# Side-chain swaps in a minibinder against archaeal SUI1

A tyrosine in a loop between two strands is the landmark of this site on the archaeal protein translation factor SUI1 homolog. It is the site's only aromatic residue, in a surface otherwise made of basic, polar and small side chains.

Target sequence: MSEICPVCGLPKDICVCQEIVKEQQNVRVRNETRAYGKTVTIVEGIDSNDIDINALAKELKTICACGGTAKNSIITLQGEHKKQVKEILVAKGYNPEVI

Starting binder, 82 residues: SHNLSPAEMRRVIVELTQDFGEDDAERVLRRLKSARQRRLYRRLFRLAEADRVADMERVADRMSESDLRVIMEAIVAVWDAN

Backbone model:
């Protein structure tokens, strides 16, 4: 019935691999300038092989009420959201550094 | 000022499109009334998804000044509404 985690061999309902993986990510959050006076928030350092980066980007876009995309293991959010993104990532079990 | 040169408009289009997701691109397309303009932007967006920035620049180089302005304004409107 319960799916088995392919990494640790435990049933997925008791597996903690994701929590361990999140803790190990070296996540950095910074702003960048774009043309026409626009600013973006960059979230980098996430290993997309370990983390569903598209799902994370969707959650960040929803909570921050902004546009953006994820590609090449980098999440880009439209606007200045460093502080809110840090708070969200900490709540989700990451250890982000704001630069 | 609101009177960007064609080169400035191309830079805005190419740079800002790279930060757009599918939902952002859909909103841009909904603002474009011309089938030609929608095809141009859809091509630019697909190239951005593929990280083919040089090809985006080649497409933008062939766009008329009026298409550049309309598409740029749609992009900025979507960005500002987020």
């Amino acid at each position: 019935m319960s799916e088995i985690c392919p990494v640790c061999g435990l049933p997925k309902d008791i597996c903690v691999c994701q929590e361990i993986v999140k803790e190990q990510q070296n996540v950095r959050v910074r702003n960048e300038t774009r043309a026409y006076g626009k600013t973006v928030t960059i979230v980098e350092g996430i290993d997309s092989n370990d983390i569903d980066i598209n799902a994370l980007a969707k959650e960040l876009k929803t909570i921050c009420a902004c546009g953006g995309t994820a590609k090449n293991s980098i999440i880009t959010l439209q606007g200045e959201h460093k502080k809110q993104v840090k708070e969200i990532l900490v709540a989700k079990g990451y250890n982000p550094e704001v630069i | 000022s609101h009177n960007l040169s064609p080169a400035e408009m191309r830079r805005v289009i190419v740079e800002l499109t790279q930060d757009f997701g599918e939902d952002d691109a859909e909103r841009v397309l909904r603002r474009l009334k011309s089938a030609r303009q929608r095809r141009l932007y859809r091509r630019l967006f697909r190239l951005a998804e593929a990280d083919r920035v040089a090809d985006m620049e080649r497409v933008a180089d062939r766009m008329s000044e009026s298409d550049l302005r309309v598409i740029m304004e749609a992009i900025v409107a979507v960005w500002d509404a987020n």

All structures and outcomes here were computed, so they describe modelled interfaces that no experiment has confirmed.

At the start, the binder's Leu4, Val12 and Val76 gathered around that tyrosine, the target's Tyr36. The binder's Asp19, Asp23 and Asp80 formed salt bridges with the target's Arg34, Lys61 and Lys38, respectively. Binder Trp79 lay across the target's strands, and binder Gly21 made a main-chain hydrogen bond with target Gly68. Each mutant was made from, and compared with, the best design up to that point, called the working design.

## Val12Ile + Phe20Met

Val12Ile + Phe20Met ranked higher than the starting design. In the binder's first helix, valine had touched only the target's Tyr36, while isoleucine, one carbon larger, also reached Ala35. In the following binder loop, Phe20 had rested against the target's Gln78, whereas methionine only brushed Gly68, Thr69 and Gln78. Binder Leu16 and Asp19 also stopped packing against target Arg34.

Fuller nonpolar cover of the target's tyrosine loop may explain the gain, but neither swap was tested alone. Both entered the working design.

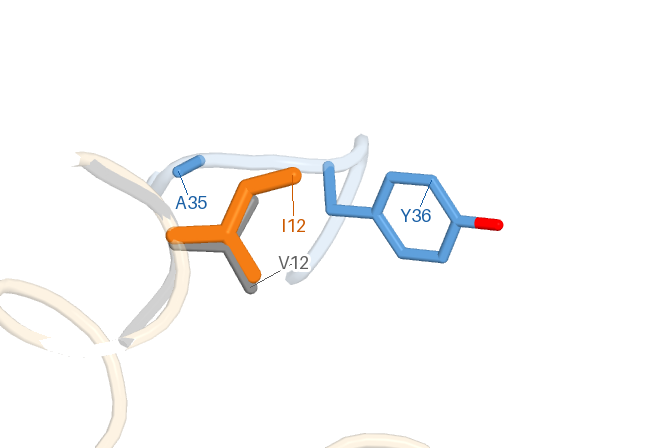
Val12Ile beside the target's Ala35 and Tyr36, with the old side chain in gray, the new one in orange and target residues in blue. These views use one predicted model apiece and draw its polar contacts as dashes; the description keeps to bonds found in a majority of the models.

## His2Asn + Glu15Asp

His2Asn + Glu15Asp was predicted to be tolerated, with about the same rank, and was not kept. Binder position 2 had no lasting contact with the target as either residue. In helix 1, the binder's Asp15 did what glutamate had done, lying against the target's Ala35 and hydrogen bonding to its backbone. The shorter acid apparently still had enough reach.

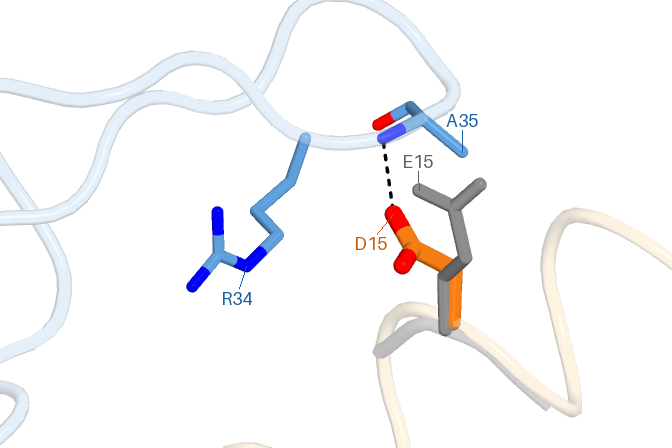
Glu15Asp beside the target's Arg34 and Ala35.

## Leu16Tyr + Asp19Arg

Leu16Tyr + Asp19Arg was far less likely to bind, by the model. The binder's Leu16 had leaned on target Lys38, while its Asp19 had paired with target Arg34, touched Thr76 and made a backbone hydrogen bond to Gln78. The mutant could not be placed reliably, so its contacts were unknown. Facing one arginine with another would plausibly turn attraction into repulsion, although the bulkier tyrosine may have contributed.

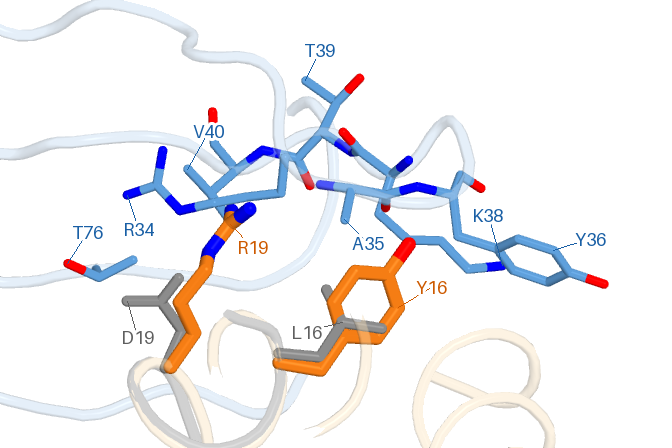
Leu16Tyr + Asp19Arg laid onto the earlier design's pose, near target residues including Arg34, Lys38, Val40 and Thr76.

## Arg11Phe + Trp79Gln

By the score, Arg11Phe + Trp79Gln was inferior to the working design. The binder's Phe11 settled against target Ala35, which arginine had only grazed. In binder helix 5, Trp79 had spanned the target's Lys38, Val40 and Gln78, and glutamine lost Val40. New packing of binder Asp19 against target Arg34, and binder Asp24 against target Gly67, did not compensate. A broad indole ring can cover both a valine and the carbon stems of polar neighbours, so its removal was the likelier cause.

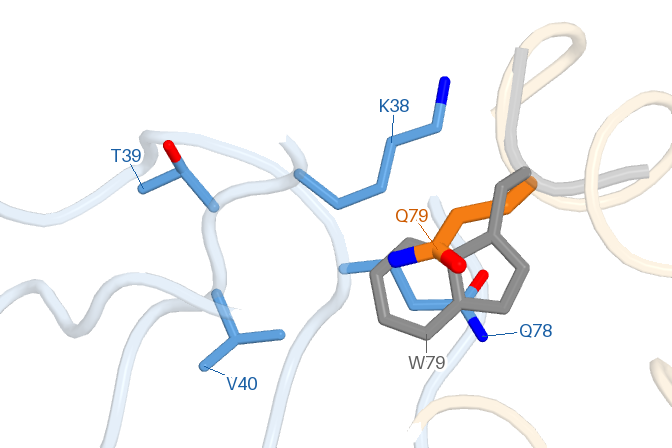
Trp79Gln with the target's Lys38, Thr39, Val40 and Gln78.

## His2Asn

His2Asn alone left the rank essentially unchanged and was set aside. Neither side chain, in the loop at the binder's N terminus, engaged the target steadily, so there was no interface contact to lose.

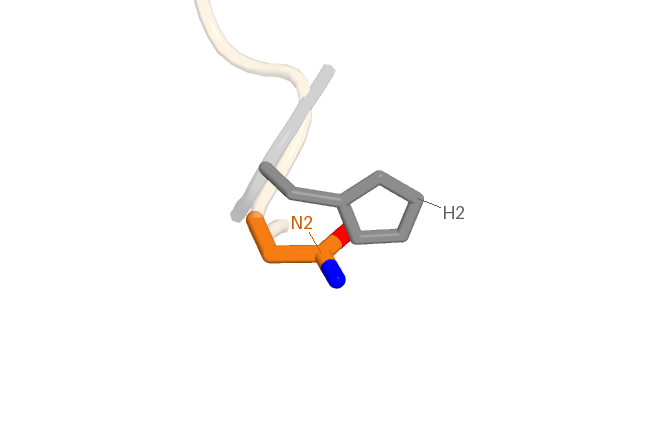
His2Asn, with no target residue close enough to draw.

## Asp19Gln

Asp19Gln was predicted to be severely damaging. The binder's aspartate had held a salt bridge to the target's Arg34, and with glutamine there was no trustworthy arrangement of the complex. Glutamine can still hydrogen bond, but it is neutral and one carbon longer. This single swap suggested that charge, compact size or both mattered here.

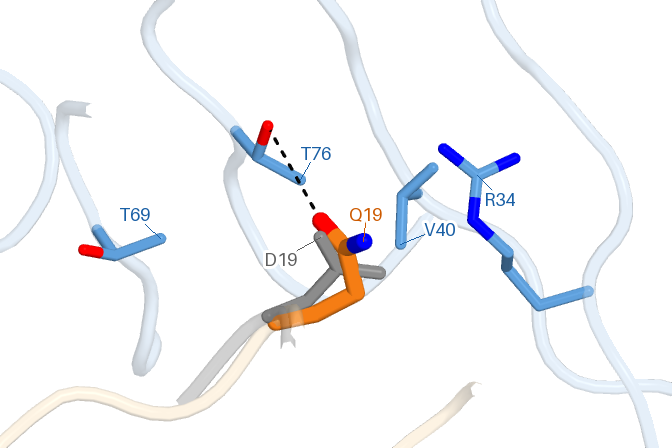
Asp19Gln among the target's Arg34, Val40, Thr69 and Thr76.

## Asp19Tyr + Trp79His

Asp19Tyr + Trp79His ranked far lower than the working design. It removed the binder's acid facing target Arg34 and shrank the ring over target Lys38, Val40 and Gln78. Again the model could not settle on a placement. Replacing the aspartate alone had already produced such a result, so the histidine's share could not be judged.

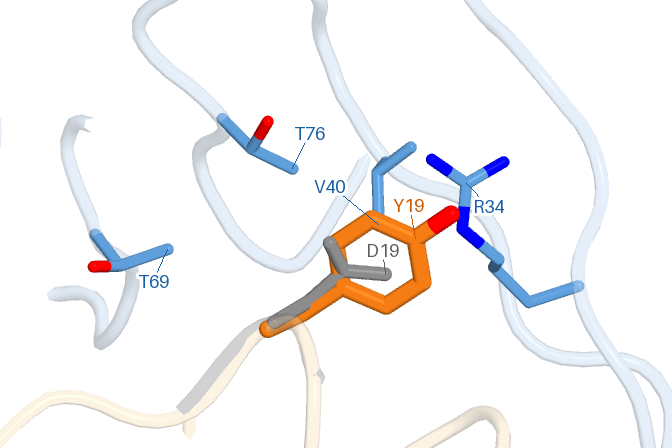
Asp19Tyr laid onto the earlier design's pose, with the target's Arg34, Val40, Thr69 and Thr76.

## Arg11Val + Trp79Ser

With Arg11Val + Trp79Ser, the model found binding much less likely. Binder position 11 skimmed the target's Ala35 as before. The binder's Ser79, however, lost target Val40 and scarcely reached Lys38 and Gln78, and binder Asp24 lost its hydrogen bond to that glutamine. Elsewhere, binder Asp19 gained packing with target Arg34 and Val40, and binder Asn82 bonded to the backbone of target Gly67.

Serine preserved less of the tryptophan's footprint than glutamine had, which may explain the larger drop, though the accompanying swaps differed.

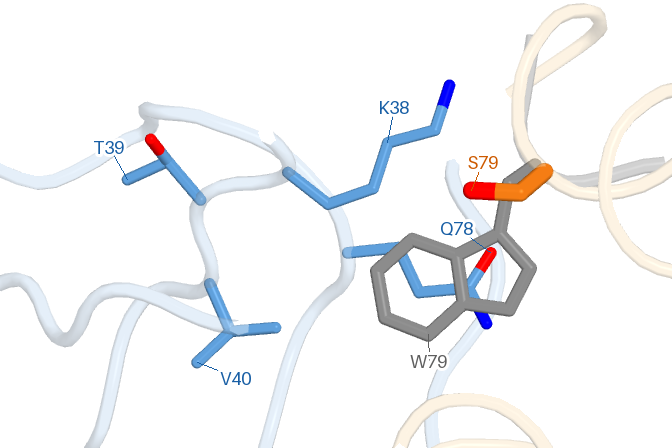
Trp79Ser with the target's Lys38, Thr39, Val40 and Gln78.

## Ile12Asn + Glu15Lys

Ile12Asn + Glu15Lys proved greatly inferior by the score. The binder's Asn12 still met target Tyr36 but no longer Ala35, and binder Met72 also came against the tyrosine. The binder's Lys15 stayed beside target Ala35 without the hydrogen bond to its backbone.

Either swap could have hurt. Asparagine put a polar amide into a nonpolar cluster, while lysine, unable to accept a hydrogen bond as glutamate does, brought positive charge near the target's Arg34.

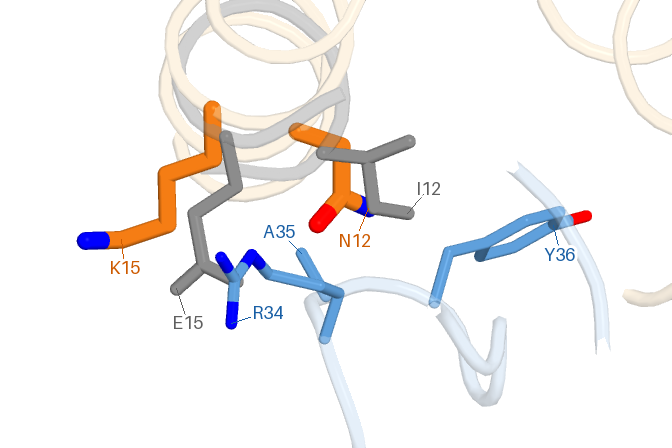
Ile12Asn + Glu15Lys beside the target's Arg34, Ala35 and Tyr36.

## Asp55Glu

Asp55Glu was predicted to be strongly advantageous and joined the working design. This position in binder helix 4 made no persistent target contact before or after, so the contacts did not explain the gain. Glutamate generally suits helices better than aspartate and might have steadied the fold, but that remained conjecture.

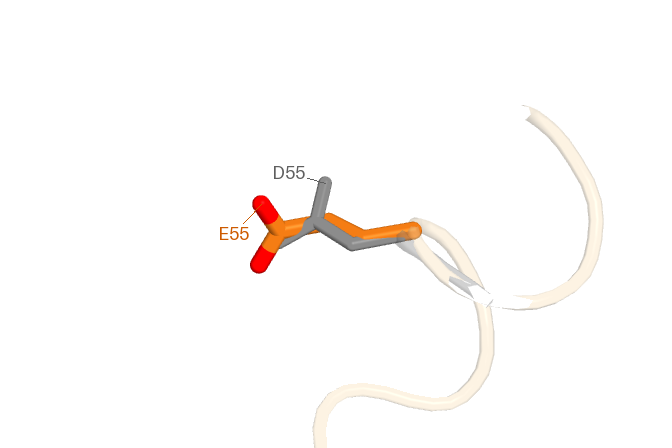
Asp55Glu, with no target residue near enough to be shown.

## Met20Thr + Gly21Glu

Met20Thr + Gly21Glu ranked far below the new working design. Binder position 20 remained at the fringe of the target's Thr69 and Gln78. The binder's Glu21 gained a salt bridge to target Lys61, but glycine's main-chain bond to target Gly68 disappeared. So did binder Asp24's hydrogen bonds to target Gly68 and Gln78, and binder Glu15's packing against target Arg34. One new charge pair seemed a poor trade for a network of hydrogen bonds.

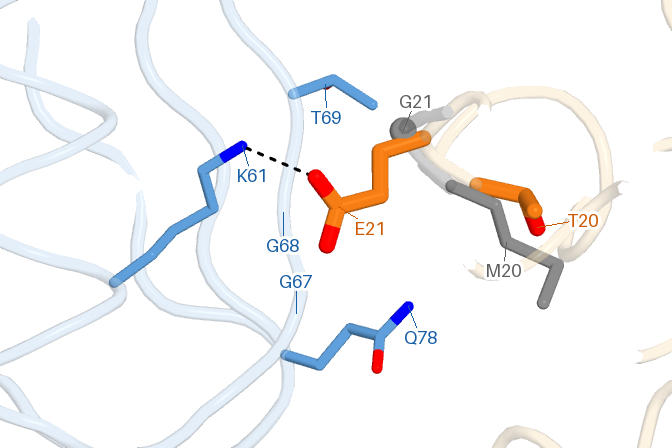
Met20Thr + Gly21Glu near the target's Lys61, Gly67, Gly68, Thr69 and Gln78.

## Asp80Leu

Asp80Leu made binding far less likely, by the model. In binder helix 5, a salt bridge to the target's Lys38 gave way to a glancing contact. Packing was also lost between binder Glu15 and target Arg34, and between binder Asn82 and target Cys66. Leucine branches much as aspartate does but offers nothing to a lysine's charged tip, which pointed to the missing carboxylate as the cause.

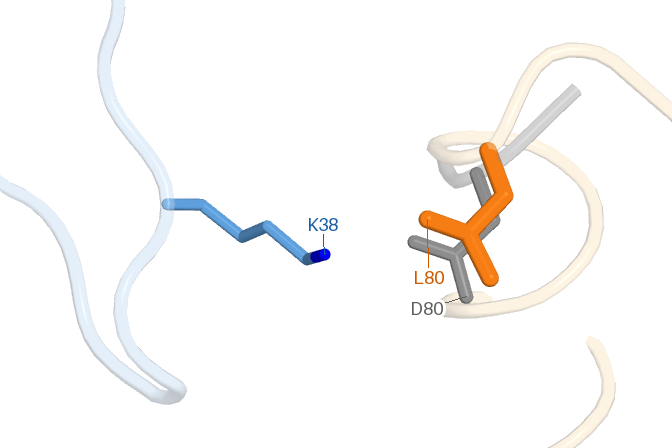
Asp80Leu beside the target's Lys38.

## Gly21Gln

On its own, Gly21Gln was far inferior by the score. The binder's new glutamine hydrogen bonded to target Lys61 and touched Thr69, yet the main-chain bond to target Gly68 was lost, just as with glutamate. Glycine allows close approach and backbone angles that other residues disfavor, and this binder loop probably needed one or both. Added side-chain contacts did not make up the difference.

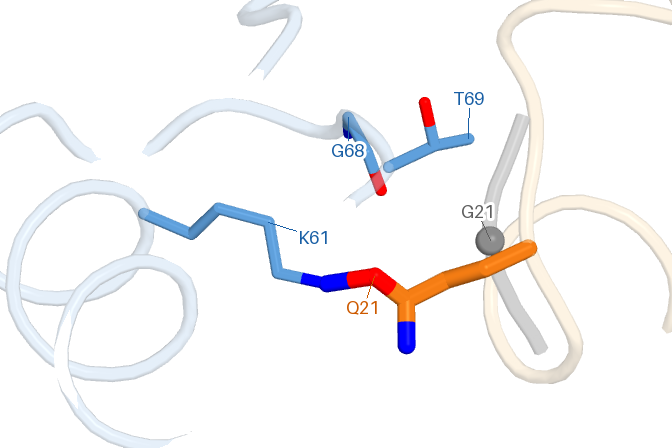
Gly21Gln with the target's Lys61, Gly68 and Thr69.

## Gln18Ala + Asp19Ala

Gln18Ala + Asp19Ala ranked lower than the working design. Both binder positions kept their backbone hydrogen bonds, to the target's Lys71 and Gln78 respectively, as these need no side chain. The binder's Ala19 lost the salt bridge to target Arg34 and the contact with Thr76, and binder Glu15 slipped off that arginine. Binder Arg11 gained packing against target Ala35.

The drop was milder than in the mutants with glutamine, arginine or tyrosine at binder position 19. Perhaps losing the charge carried one cost and adding bulk another, although the background and partner swaps differed.

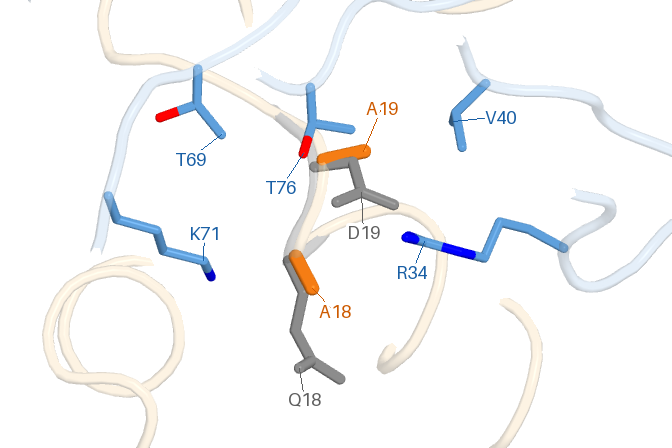
Gln18Ala + Asp19Ala among the target's Arg34, Val40, Thr69, Lys71 and Thr76.

## Glu15Gln + Trp79His

The model predicted Glu15Gln + Trp79His to be highly damaging. The binder's Gln15 still touched target Arg34 and bonded to the backbone of Ala35, but no longer packed against that alanine. The binder's His79 kept target Lys38 and Gln78 and lost Val40. Extra packing of binder Leu16 and Asp19 around target Arg34 did not rescue the mutant. Histidine, like glutamine and serine, appeared too small to replace tryptophan, though none was tested alone.

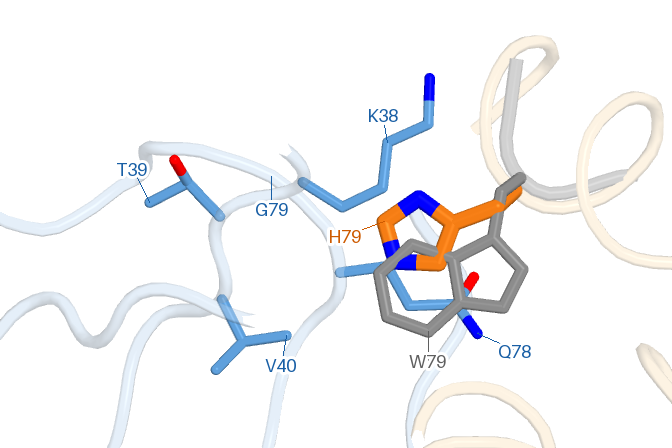
Trp79His with the target's Lys38, Thr39, Val40, Gln78 and Gly79.

## Ile12Tyr

Ile12Tyr fell far in the ranking. In the current working design, the binder's Ile12 packed only against target Tyr36. Tyrosine reached target Ala35 too, and binder Met72 gained contact with target Tyr36, so lost contacts could not account for the result. A large ring with a polar tip may have fitted poorly where valine and isoleucine had been accommodated.

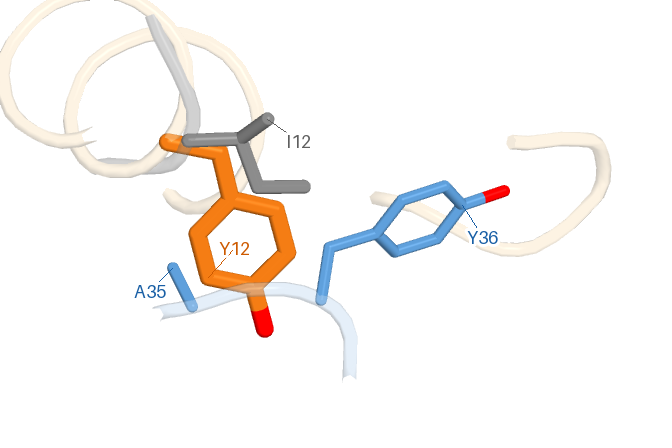
Ile12Tyr beside the target's Ala35 and Tyr36.

## His2Asn with Glu55 in place

His2Asn, repeated on the working design that now carried Glu55, ranked about level and was not adopted. As before, neither histidine nor asparagine held any steady contact with the target.

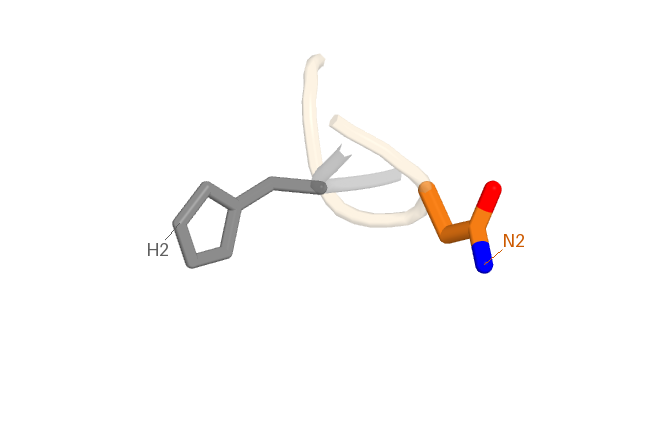
His2Asn, without any target residue in drawing range.

## Val76Arg + Asp80Ser

Val76Arg + Asp80Ser was less likely to bind, by the model. The binder's Arg76 lay against target Tyr36, as valine had. The binder's Ser80 gave up the salt bridge to target Lys38, instead touching Cys66 and hydrogen bonding to Gln78 and the backbone of Gly67. Those polar contacts may have softened the loss relative to leucine, but the arginine's effect could not be separated out.

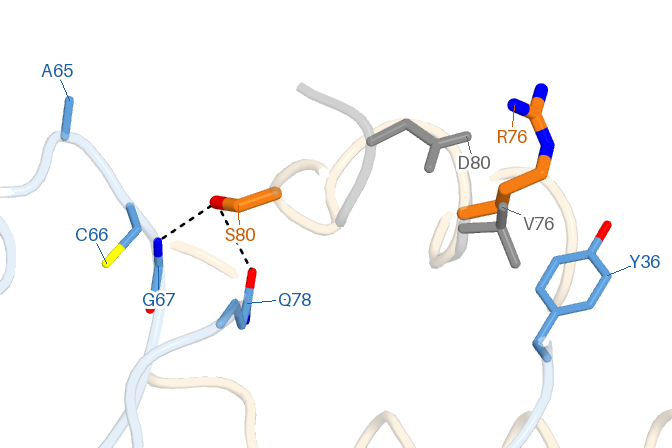
Val76Arg + Asp80Ser, with the old binder laid onto the new pose, near the target's Tyr36, Ala65, Cys66, Gly67 and Gln78.

## Asp51Glu

Asp51Glu was predicted to be neutral, and the working design stayed as it was. In a binder loop, aspartate had made a salt bridge to the target's Lys71 and a hydrogen bond to Asn72. Glutamate kept only the hydrogen bond, suggesting that this particular salt bridge contributed little.

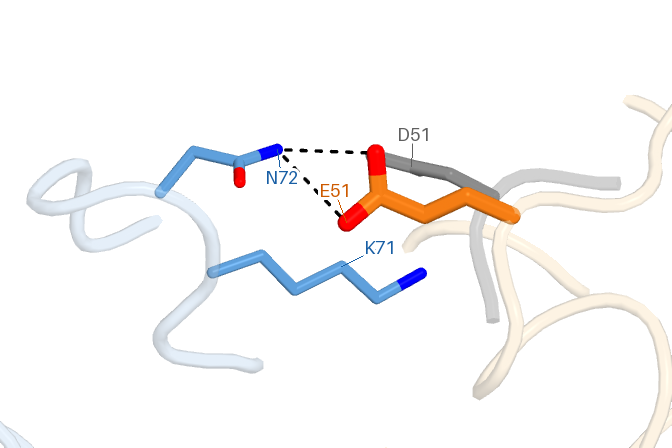
Asp51Glu beside the target's Lys71 and Asn72.

## Val12Ile + Phe20Met + Asp55Glu

The best design overall carried Val12Ile + Phe20Met + Asp55Glu. It ranked far higher than the start, and its interface was predicted with confidence.

Final sequence: SHNLSPAEMRRIIVELTQDMGEDDAERVLRRLKSARQRRLYRRLFRLAEADRVAEMERVADRMSESDLRVIMEAIVAVWDAN

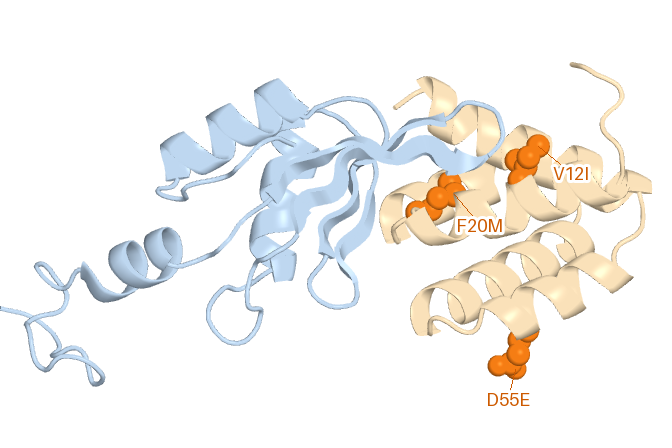
The whole final complex, with the target in pale blue, the binder in pale orange and the side chains that differ from the start as orange spheres.

## What this target wants from a binder

The predictions favored short acids facing the target's basic strands: binder Asp19 against target Arg34, and binder Asp80 against target Lys38. They favored glycine at binder position 21, pairing with the main chain of target Gly68. Tryptophan appeared best at binder position 79, covering target Lys38, Val40 and Gln78, although that evidence came only from double swaps.

Around the target's Ala35 and Tyr36, the model preferred a compact, branched nonpolar residue at binder position 12 and accepted either acid at 15. It also favored glutamate at binder position 55, away from the interface, while the swaps at 2 and 51 made little difference.

The predictions argued against removing the acids at binder positions 19 and 80, adding a side chain at 21, shrinking the ring at 79 or putting tyrosine at 12. Less directly, they argued against a polar residue at 12 and positive charge near the target's Arg34. New contacts elsewhere did not repay these changes.